Substitutions in a nanobody against a DUF4926 domain protein

The target is a DUF4926 domain-containing protein from the PVC group of bacteria, and the sequence used may be just one domain of it.

Target sequence: MVLSDWSPPFPTLLEAQGMFHEYDVVELTKALSESLRVGTRGAIVMVYPGAQPEYEVEFVDELGQTIAVCTVSPDKIRLTTDAAQ

Starting nanobody (VHH): DVQLVESGGGLVHPGGSLRLSCAASGRTFSIAAMGWFRQAPGKDREFVAAIIWRSGRTYYADSVQGRFTISRDNDKNSVYLQMNSLKPEDTAVYYCAAETETIFTMSAGEWDYWGRGTQVTVSS

Backbone model:
């Protein structure tokens, strides 16, 4: 055994390059189904790290009720720009 | 191809408890989520609870939060719905459902596989 078993990328460096983090508020940039259209908002509840990261997102309706939970690639979501706060 | 069989329904008095079971068979390695829906007469089928296979996270309709618990038995390819503090408005046919894509929704129309249903009646 010549080398240690792993050297994972540090999340902070990947975060600085535009990756998403647990509890980020996001919206769909591509439709996933009839009920999950572009602009549907959600929150990241799990990050699956790796060379091609995936995100478990809890999507909500306009009343804040959960309508779906999906695992999506980062190209299907973006941080929400809603400034209503 | 996944087959789902529910059991555990019945008649119970208000405030009582029931435990529903759903056994999955067939191509169970492809299951990404399992859950429960219910349908009262003359109403649409509505989401009750789900569990995500990859994360183990559970999700509940507001109307059952705190009273119902979904769980799974990894060895038996089964999910369970423990229903406590039952109310007459919980009376419905309860359906087990399974999703094999990475997408599950609270909409019944977007789930791939369904059981035949089991009747739960909450009545004095």
């Amino acid at each position: 055994m010549v080398l240690s078993d792993w050297s994972p990328p540090f999340p902070t460096l990947l975060e600085a390059q535009g990756m998403f983090h647990e509890y980020d508020v996001v919206e769909l940039t591509k439709a996933l189904s009839e009920s999950l259209r572009v602009g549907t908002r959600g929150a990241i509840v799990m990050v699956y790290p790796g060379a091609q990261p995936e995100y478990e997102v809890e999507f909500v309706d306009e009343l804040g009720q959960t309508i779906a939970v999906c695992t999506v690639s980062p190209d299907k979501i973006r941080l929400t720009t809603d400034a209503a706060q | 191809d996944v087959q789902l069989v529910e059991s555990g329904g019945g008649l119970v008095h208000p405030g009582g408890s029931l435990r529903l079971s759903c056994a999955a068979s067939g191509r169970t390695f492809s299951i990404a989520a399992m859950g429960w829906f219910r349908q009262a007469p003359g109403k649409d089928r509505e989401f009750v609870a789900a569990i995500i296979w990859r994360s183990g996270r559970t999700y509940y309709a507001d109307s059952v939060q705190g009273r119902f618990t979904i769980s799974r038995d990894n060895d038996k390819n089964s999910v369970y719905l423990q229903m406590n503090s039952l109310k007459p408005e919980d009376t419905a046919v309860y359906y087990c459902a399974a999703e094999t894509e990475t997408i599950f929704t609270m909409s019944a129309g977007e789930w791939d596989y369904w059981g035949r249903g089991t009747q739960v009646t909450v009545s004095s």

The target's site consists mostly of strands. It includes an acidic group (Glu54, Glu56 and Glu58), a largely nonpolar patch (Val45, Met46 and Tyr48), a stretch from Thr66 to Thr71 that offers backbone hydrogen bonds, and a loop carrying Leu32, Ser33, Ser35 and Leu36. The nanobody's CDR2 mainly meets the first two features, while its CDR3 lies along the others. Numbering is sequential along each chain, without an antibody scheme.

Each design is made from, and compared with, the best one so far, called the template. Every structure and every effect on binding described here is predicted by computation, not measured.

The first design, E110D, is predicted to be neutral. In the binder's CDR3, Glu110 only grazes target Ser33 and Ser35, and the shorter Asp110 grazes Ser35 alone. Keeping the charge while trimming a peripheral side chain probably changes little that matters. The starting nanobody remains the template.

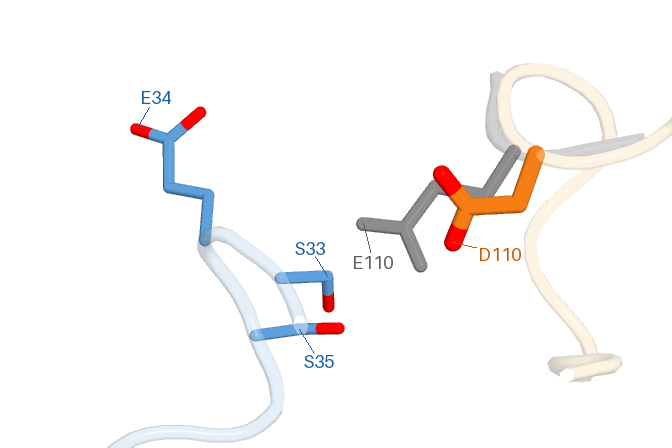
E110D beside target Ser33, Glu34 and Ser35, with the old side chain gray, the new one orange and target residues blue. Here and below, any dashes link polar atoms that lie close in one sampled model; the description keeps to bonds found in a majority of the models.

R54F+F104M gives a predicted loss and is set aside. In the template, binder Arg54 in CDR2 rests against target Tyr48 and forms a salt bridge with target Glu54. Binder Phe104 in CDR3 touches target Val69 and shares a backbone hydrogen bond with it. Phenylalanine cannot replace the salt bridge, a plausible cost, but the variant has no reliable modelled placement and the two substitutions cannot be judged separately.

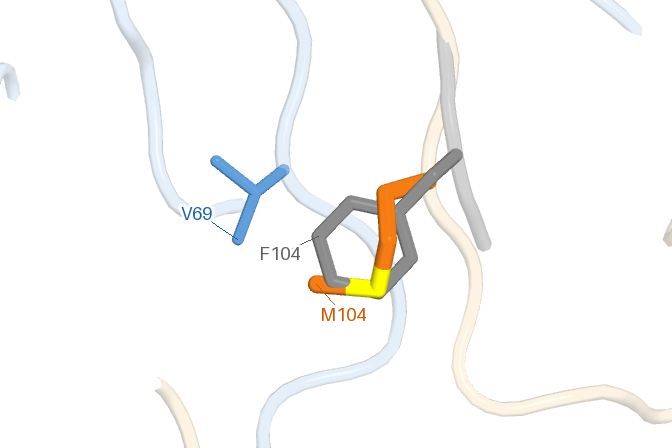
F104M shown with target Val69.

S55A+R57W is predicted to be strongly deleterious. Both original CDR2 residues engage target Glu56: Ser55 by a hydrogen bond and Arg57 by a salt bridge. They also lie against target Met46 and Val45, respectively. Alanine removes the hydroxyl and tryptophan trades charge for bulk, so the acid may lose both partners at once. The model cannot place this design with confidence, and the template stands.

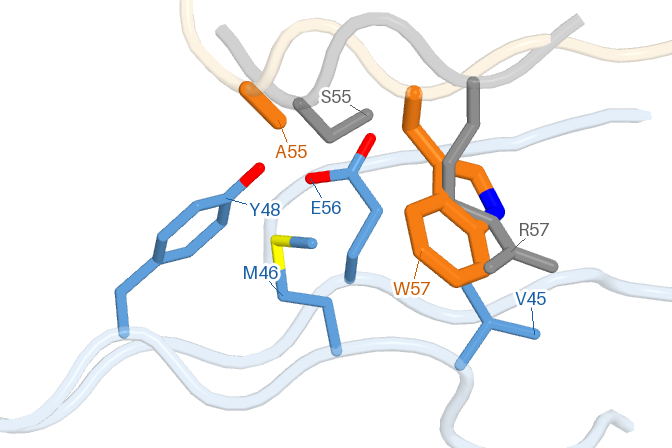
S55A and R57W among target Val45, Met46, Tyr48 and Glu56.

With S55T+E110R, the nanobody is expected to be a much weaker binder, and neither substitution is kept. Threonine retains a hydroxyl but adds a methyl group, which might crowd the space by target Met46 and Glu56. Arginine reverses the charge beside target Ser33 and Ser35. Either change could be responsible, and the new contacts are too uncertain to decide.

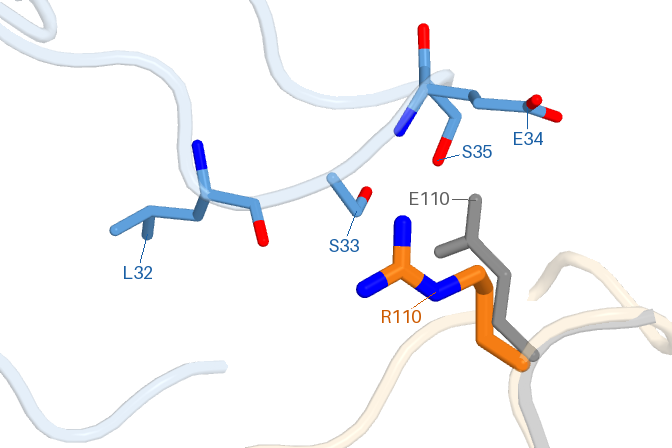
E110R, overlaid on the template's pose, near target Leu32, Ser33, Glu34 and Ser35.

T102H+F104P brings a large predicted loss. In the template, the backbones of binder Thr102 and Phe104 pair with those of target Thr71 and Val69, and Thr102 makes a further hydrogen bond to the Thr71 backbone. Proline lacks an amide hydrogen and restricts backbone shape, so it could disrupt this pairing, although the bulkier histidine may contribute. No dependable pose emerges, and the pair is dropped.

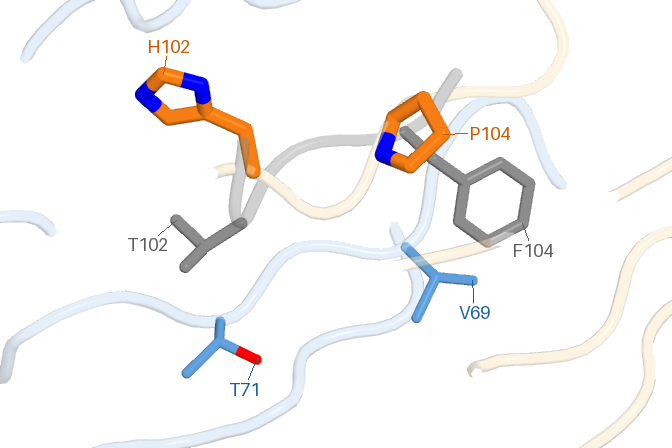
T102H and F104P, overlaid on the template's pose, with target Val69 and Thr71.

The I52L+E110Q design is less likely to bind, by the model. Binder Ile52 in CDR2 sits against target Glu56 and Val69, and leucine branches at a different carbon, which may alter that fit. Glutamine removes the binder's charge near target Ser33 and Ser35. Without a trustworthy structure, the contacts do not explain the loss. The template is unchanged.

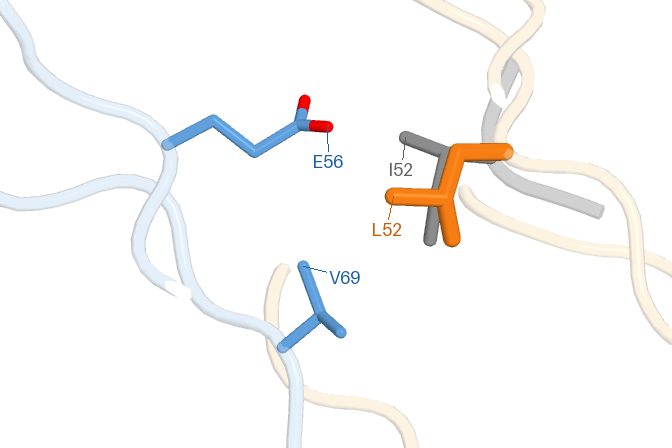
I52L next to target Glu56 and Val69.

S55D is predicted to be deleterious and is not carried forward. Binder Ser55 hydrogen-bonds to target Glu56 while touching Met46. Aspartate would replace a hydrogen-bond donor with a negative charge next to another negative charge. Repulsion is a reasonable inference, though the variant's position on the target is unresolved.

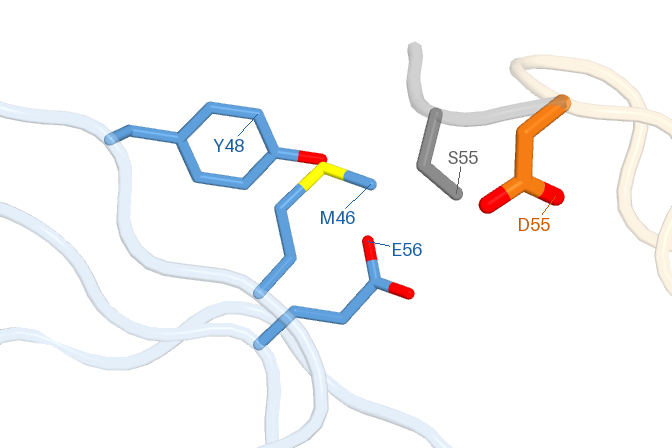
S55D with target Met46, Tyr48 and Glu56.

I52Y yields a predicted gain. Binder Tyr52 keeps the contacts that isoleucine makes with target Glu56 and Val69, and adds hydrogen bonds to both the backbone and the side chain of target Thr71. The ring seems to preserve the packing while carrying a hydroxyl out to new partners. Binder Arg57 loses its salt bridge to target Glu56, apparently an affordable cost. This design becomes the template.

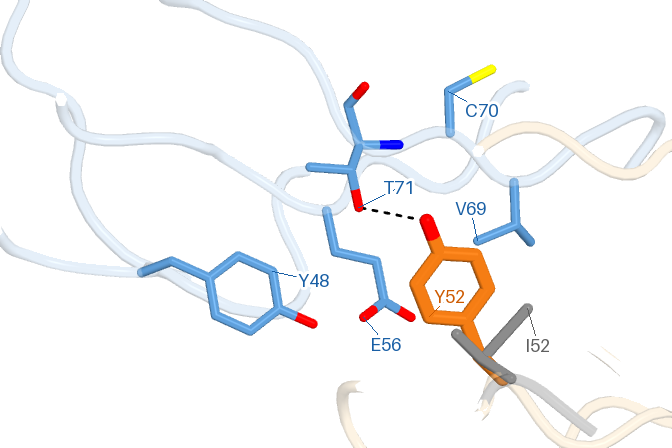
I52Y among target Tyr48, Glu56, Val69, Cys70 and Thr71.

The T102I design is expected to be a weaker binder than this template. Binder Ile102 keeps the backbone hydrogen bond with target Thr71 and adds packing against it, so the contacts alone do not account for the result. Perhaps a small polar side chain suits the surroundings better. Thr102 stays in the binder.

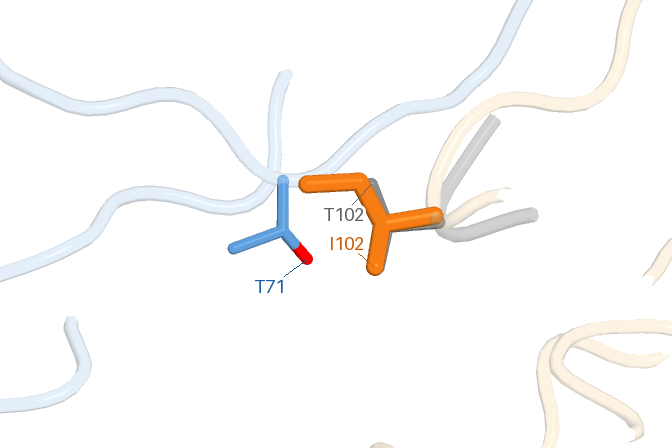
T102I beside target Thr71.

For M106Y, the prediction is a large loss, so methionine is retained. Binder Met106 in CDR3 lies against target Thr66 and Ile67 and shares a backbone hydrogen bond with Ile67. A flexible methionine can adapt to a surface where a rigid ring may not fit without disturbing the backbone. That reading is tentative, since the model finds no convincing arrangement for the variant.

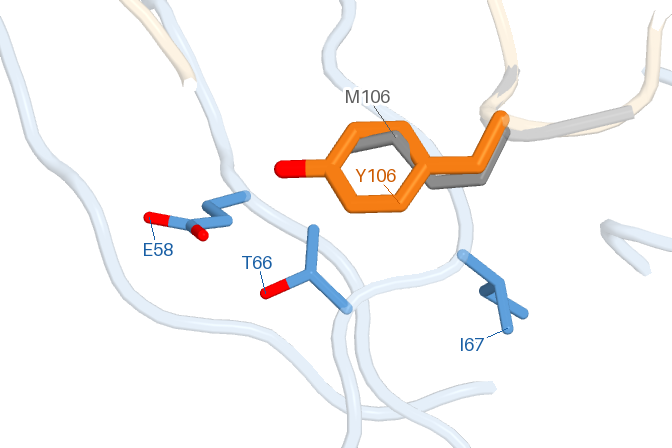
M106Y near target Glu58, Thr66 and Ile67.

R57A makes the nanobody far less likely to bind, by the model. In this template, binder Arg57 rests on target Val45 and already lacks its salt bridge, so losing that bond cannot be the explanation. Its long side chain, or its positive charge near an acidic surface, may still matter. The alanine variant cannot be placed reliably and is discarded.

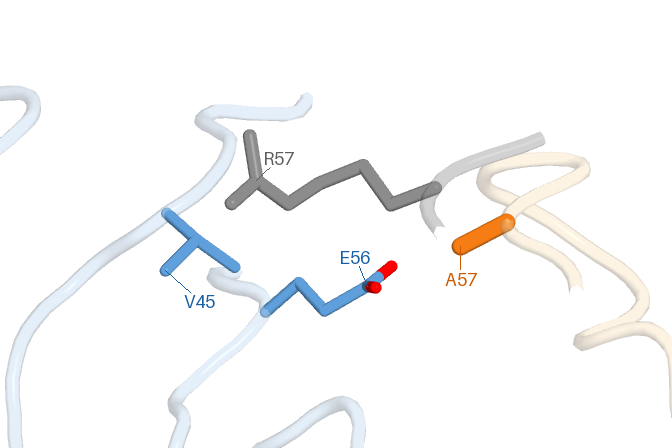
R57A with target Val45 and Glu56.

Y52T+F104R is predicted to be highly deleterious. Threonine is probably too short to reproduce the hydrogen bonds from binder Tyr52 to target Thr71, while arginine brings a charge to where binder Phe104 meets the nonpolar target Val69. Both are plausible costs, but they come together and the resulting pose is uncertain. The I52Y template stands.

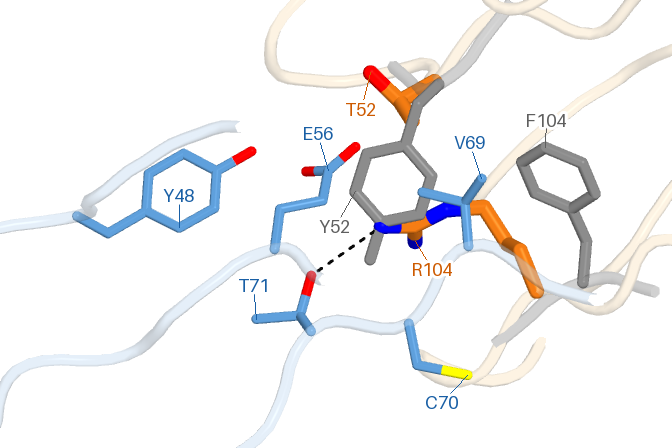
Y52T and F104R among target Tyr48, Glu56, Val69, Cys70 and Thr71.

R54Y produces a large predicted loss and is not kept. Tyrosine could in principle lie against target Tyr48, as binder Arg54 does, but it cannot form the salt bridge with target Glu54. Although the variant's contacts are unresolved, this single substitution suggests that an aromatic ring is no substitute for the charge, in keeping with the earlier design containing R54F.

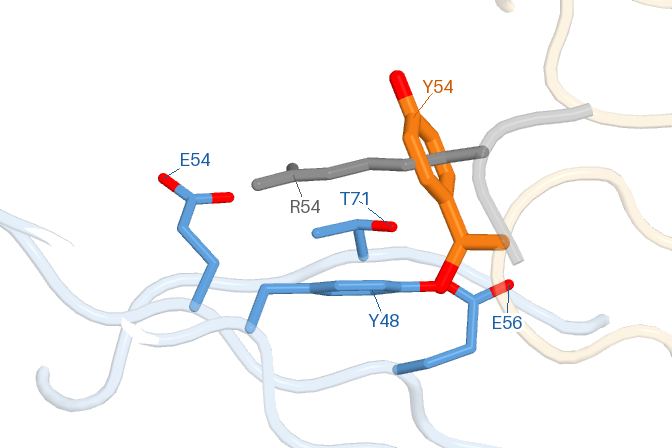
R54Y near target Tyr48, Glu54, Glu56 and Thr71.

F104V+T105L is predicted to be strongly beneficial. Binder Val104 gives up side-chain packing on target Val69 but keeps the backbone hydrogen bond. Where binder Thr105 touches target Ala68, Leu105 instead reaches target Leu36 in the loop. Elsewhere, binder Tyr52 gains contact with target Cys70 and binder Met106 with target Val69, while binder Thr102 loses its backbone bond to target Thr71. The new leucine pairing may bury more nonpolar surface, and the smaller valine may let its neighbours settle, but neither substitution is tested alone. Both join I52Y in the template.

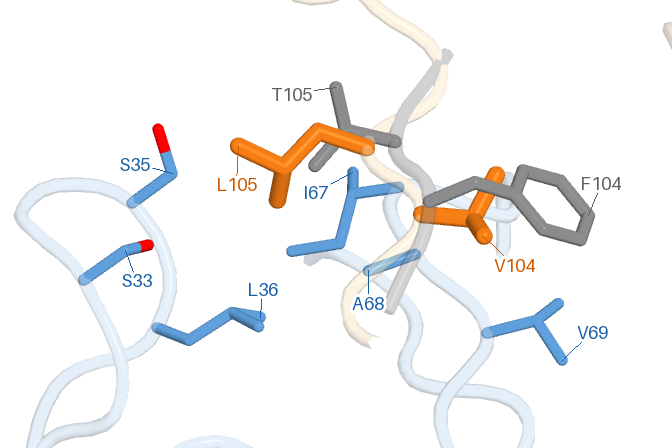
F104V and T105L with target Ser33, Ser35, Leu36, Ile67, Ala68 and Val69.

The R57P+L105F design is expected to be a weaker binder. In the current template, binder Arg57 hydrogen-bonds to the backbone of target Val45 and lies against Val45 and Met46, whereas Pro57 merely brushes target Tyr48. Binder Phe105 keeps contact with target Leu36 and adds Ala68. Binder Tyr52 also changes partners, gaining hydrogen bonds to target Glu56 and the Val69 backbone but losing its packing on Val69 and Cys70 and its bond to the Thr71 side chain. Binder Tyr59 gains packing against target Glu56. The lost arginine contacts may outweigh the additions, although phenylalanine's own effect is unknown. Neither substitution is adopted.

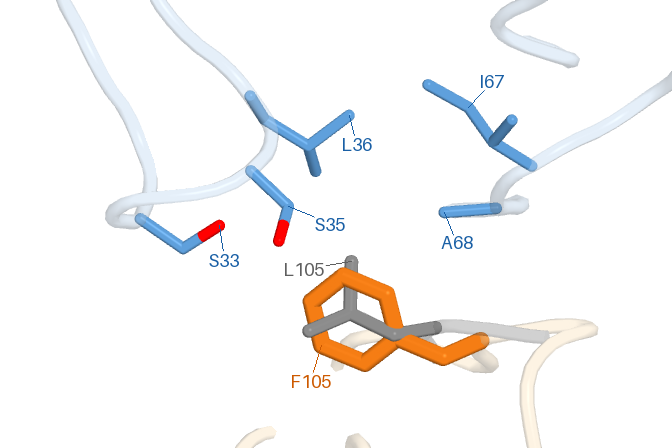
L105F beside target Ser33, Ser35, Leu36, Ile67 and Ala68.

L105Q leaves the nanobody much less likely to bind, by the model. Glutamine is similar in size to binder Leu105 but would present a polar amide to target Leu36. No pose is well supported, yet the result suggests that nonpolar character matters here in this template. Leucine is retained.

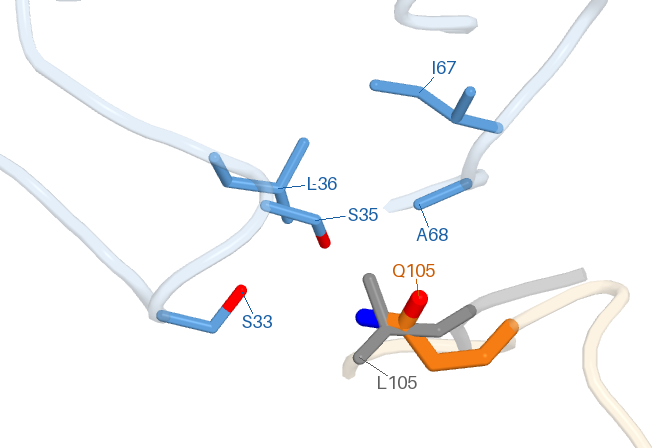
L105Q beside target Ser33, Ser35, Leu36, Ile67 and Ala68.

The best design overall is I52Y+F104V+T105L. It is expected to be a much stronger binder than the starting nanobody, and its interface is modelled with moderate confidence.

Final sequence: DVQLVESGGGLVHPGGSLRLSCAASGRTFSIAAMGWFRQAPGKDREFVAAIYWRSGRTYYADSVQGRFTISRDNDKNSVYLQMNSLKPEDTAVYYCAAETETIVLMSAGEWDYWGRGTQVTVSS

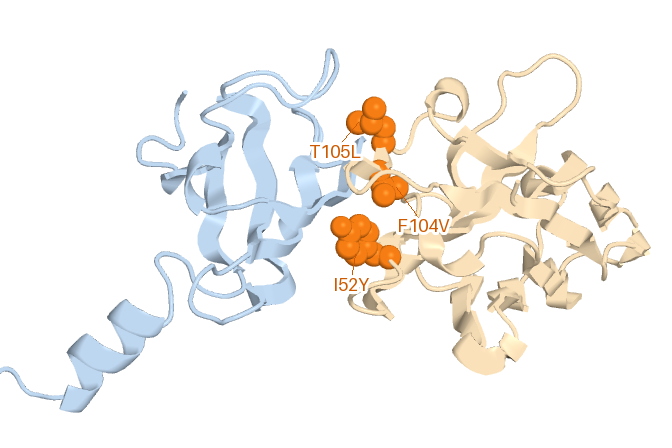
The whole final complex, with the target pale blue, the binder pale orange and the side chains changed by I52Y+F104V+T105L as orange spheres.

On the CDR2 side, the predictions favor a binder that meets the target's acids with positive charge and hydrogen-bond donors. Binder Arg54 pairs with target Glu54, binder Ser55 and Tyr59 bond to target Glu56, and binder Arg57 covers target Val45 and Met46. Tyrosine at binder position 52 combines packing with hydrogen bonds to target Thr71. In CDR3, they favor backbone pairing with target Ile67 and Val69, surrounded by nonpolar binder side chains: Ile103 against target Leu32 and Cys70, a compact Val104 together with Leu105 reaching target Leu36, and a flexible Met106. The case for binder Tyr59 and Ile103 rests on contacts alone, as neither is varied.

The predictions argue against tyrosine at binder positions 54 or 106, an acid at 55, truncation to alanine at 57, isoleucine at 102 and a polar amide at 105. Proline or arginine at 104 also looks risky, though each appears only alongside another substitution.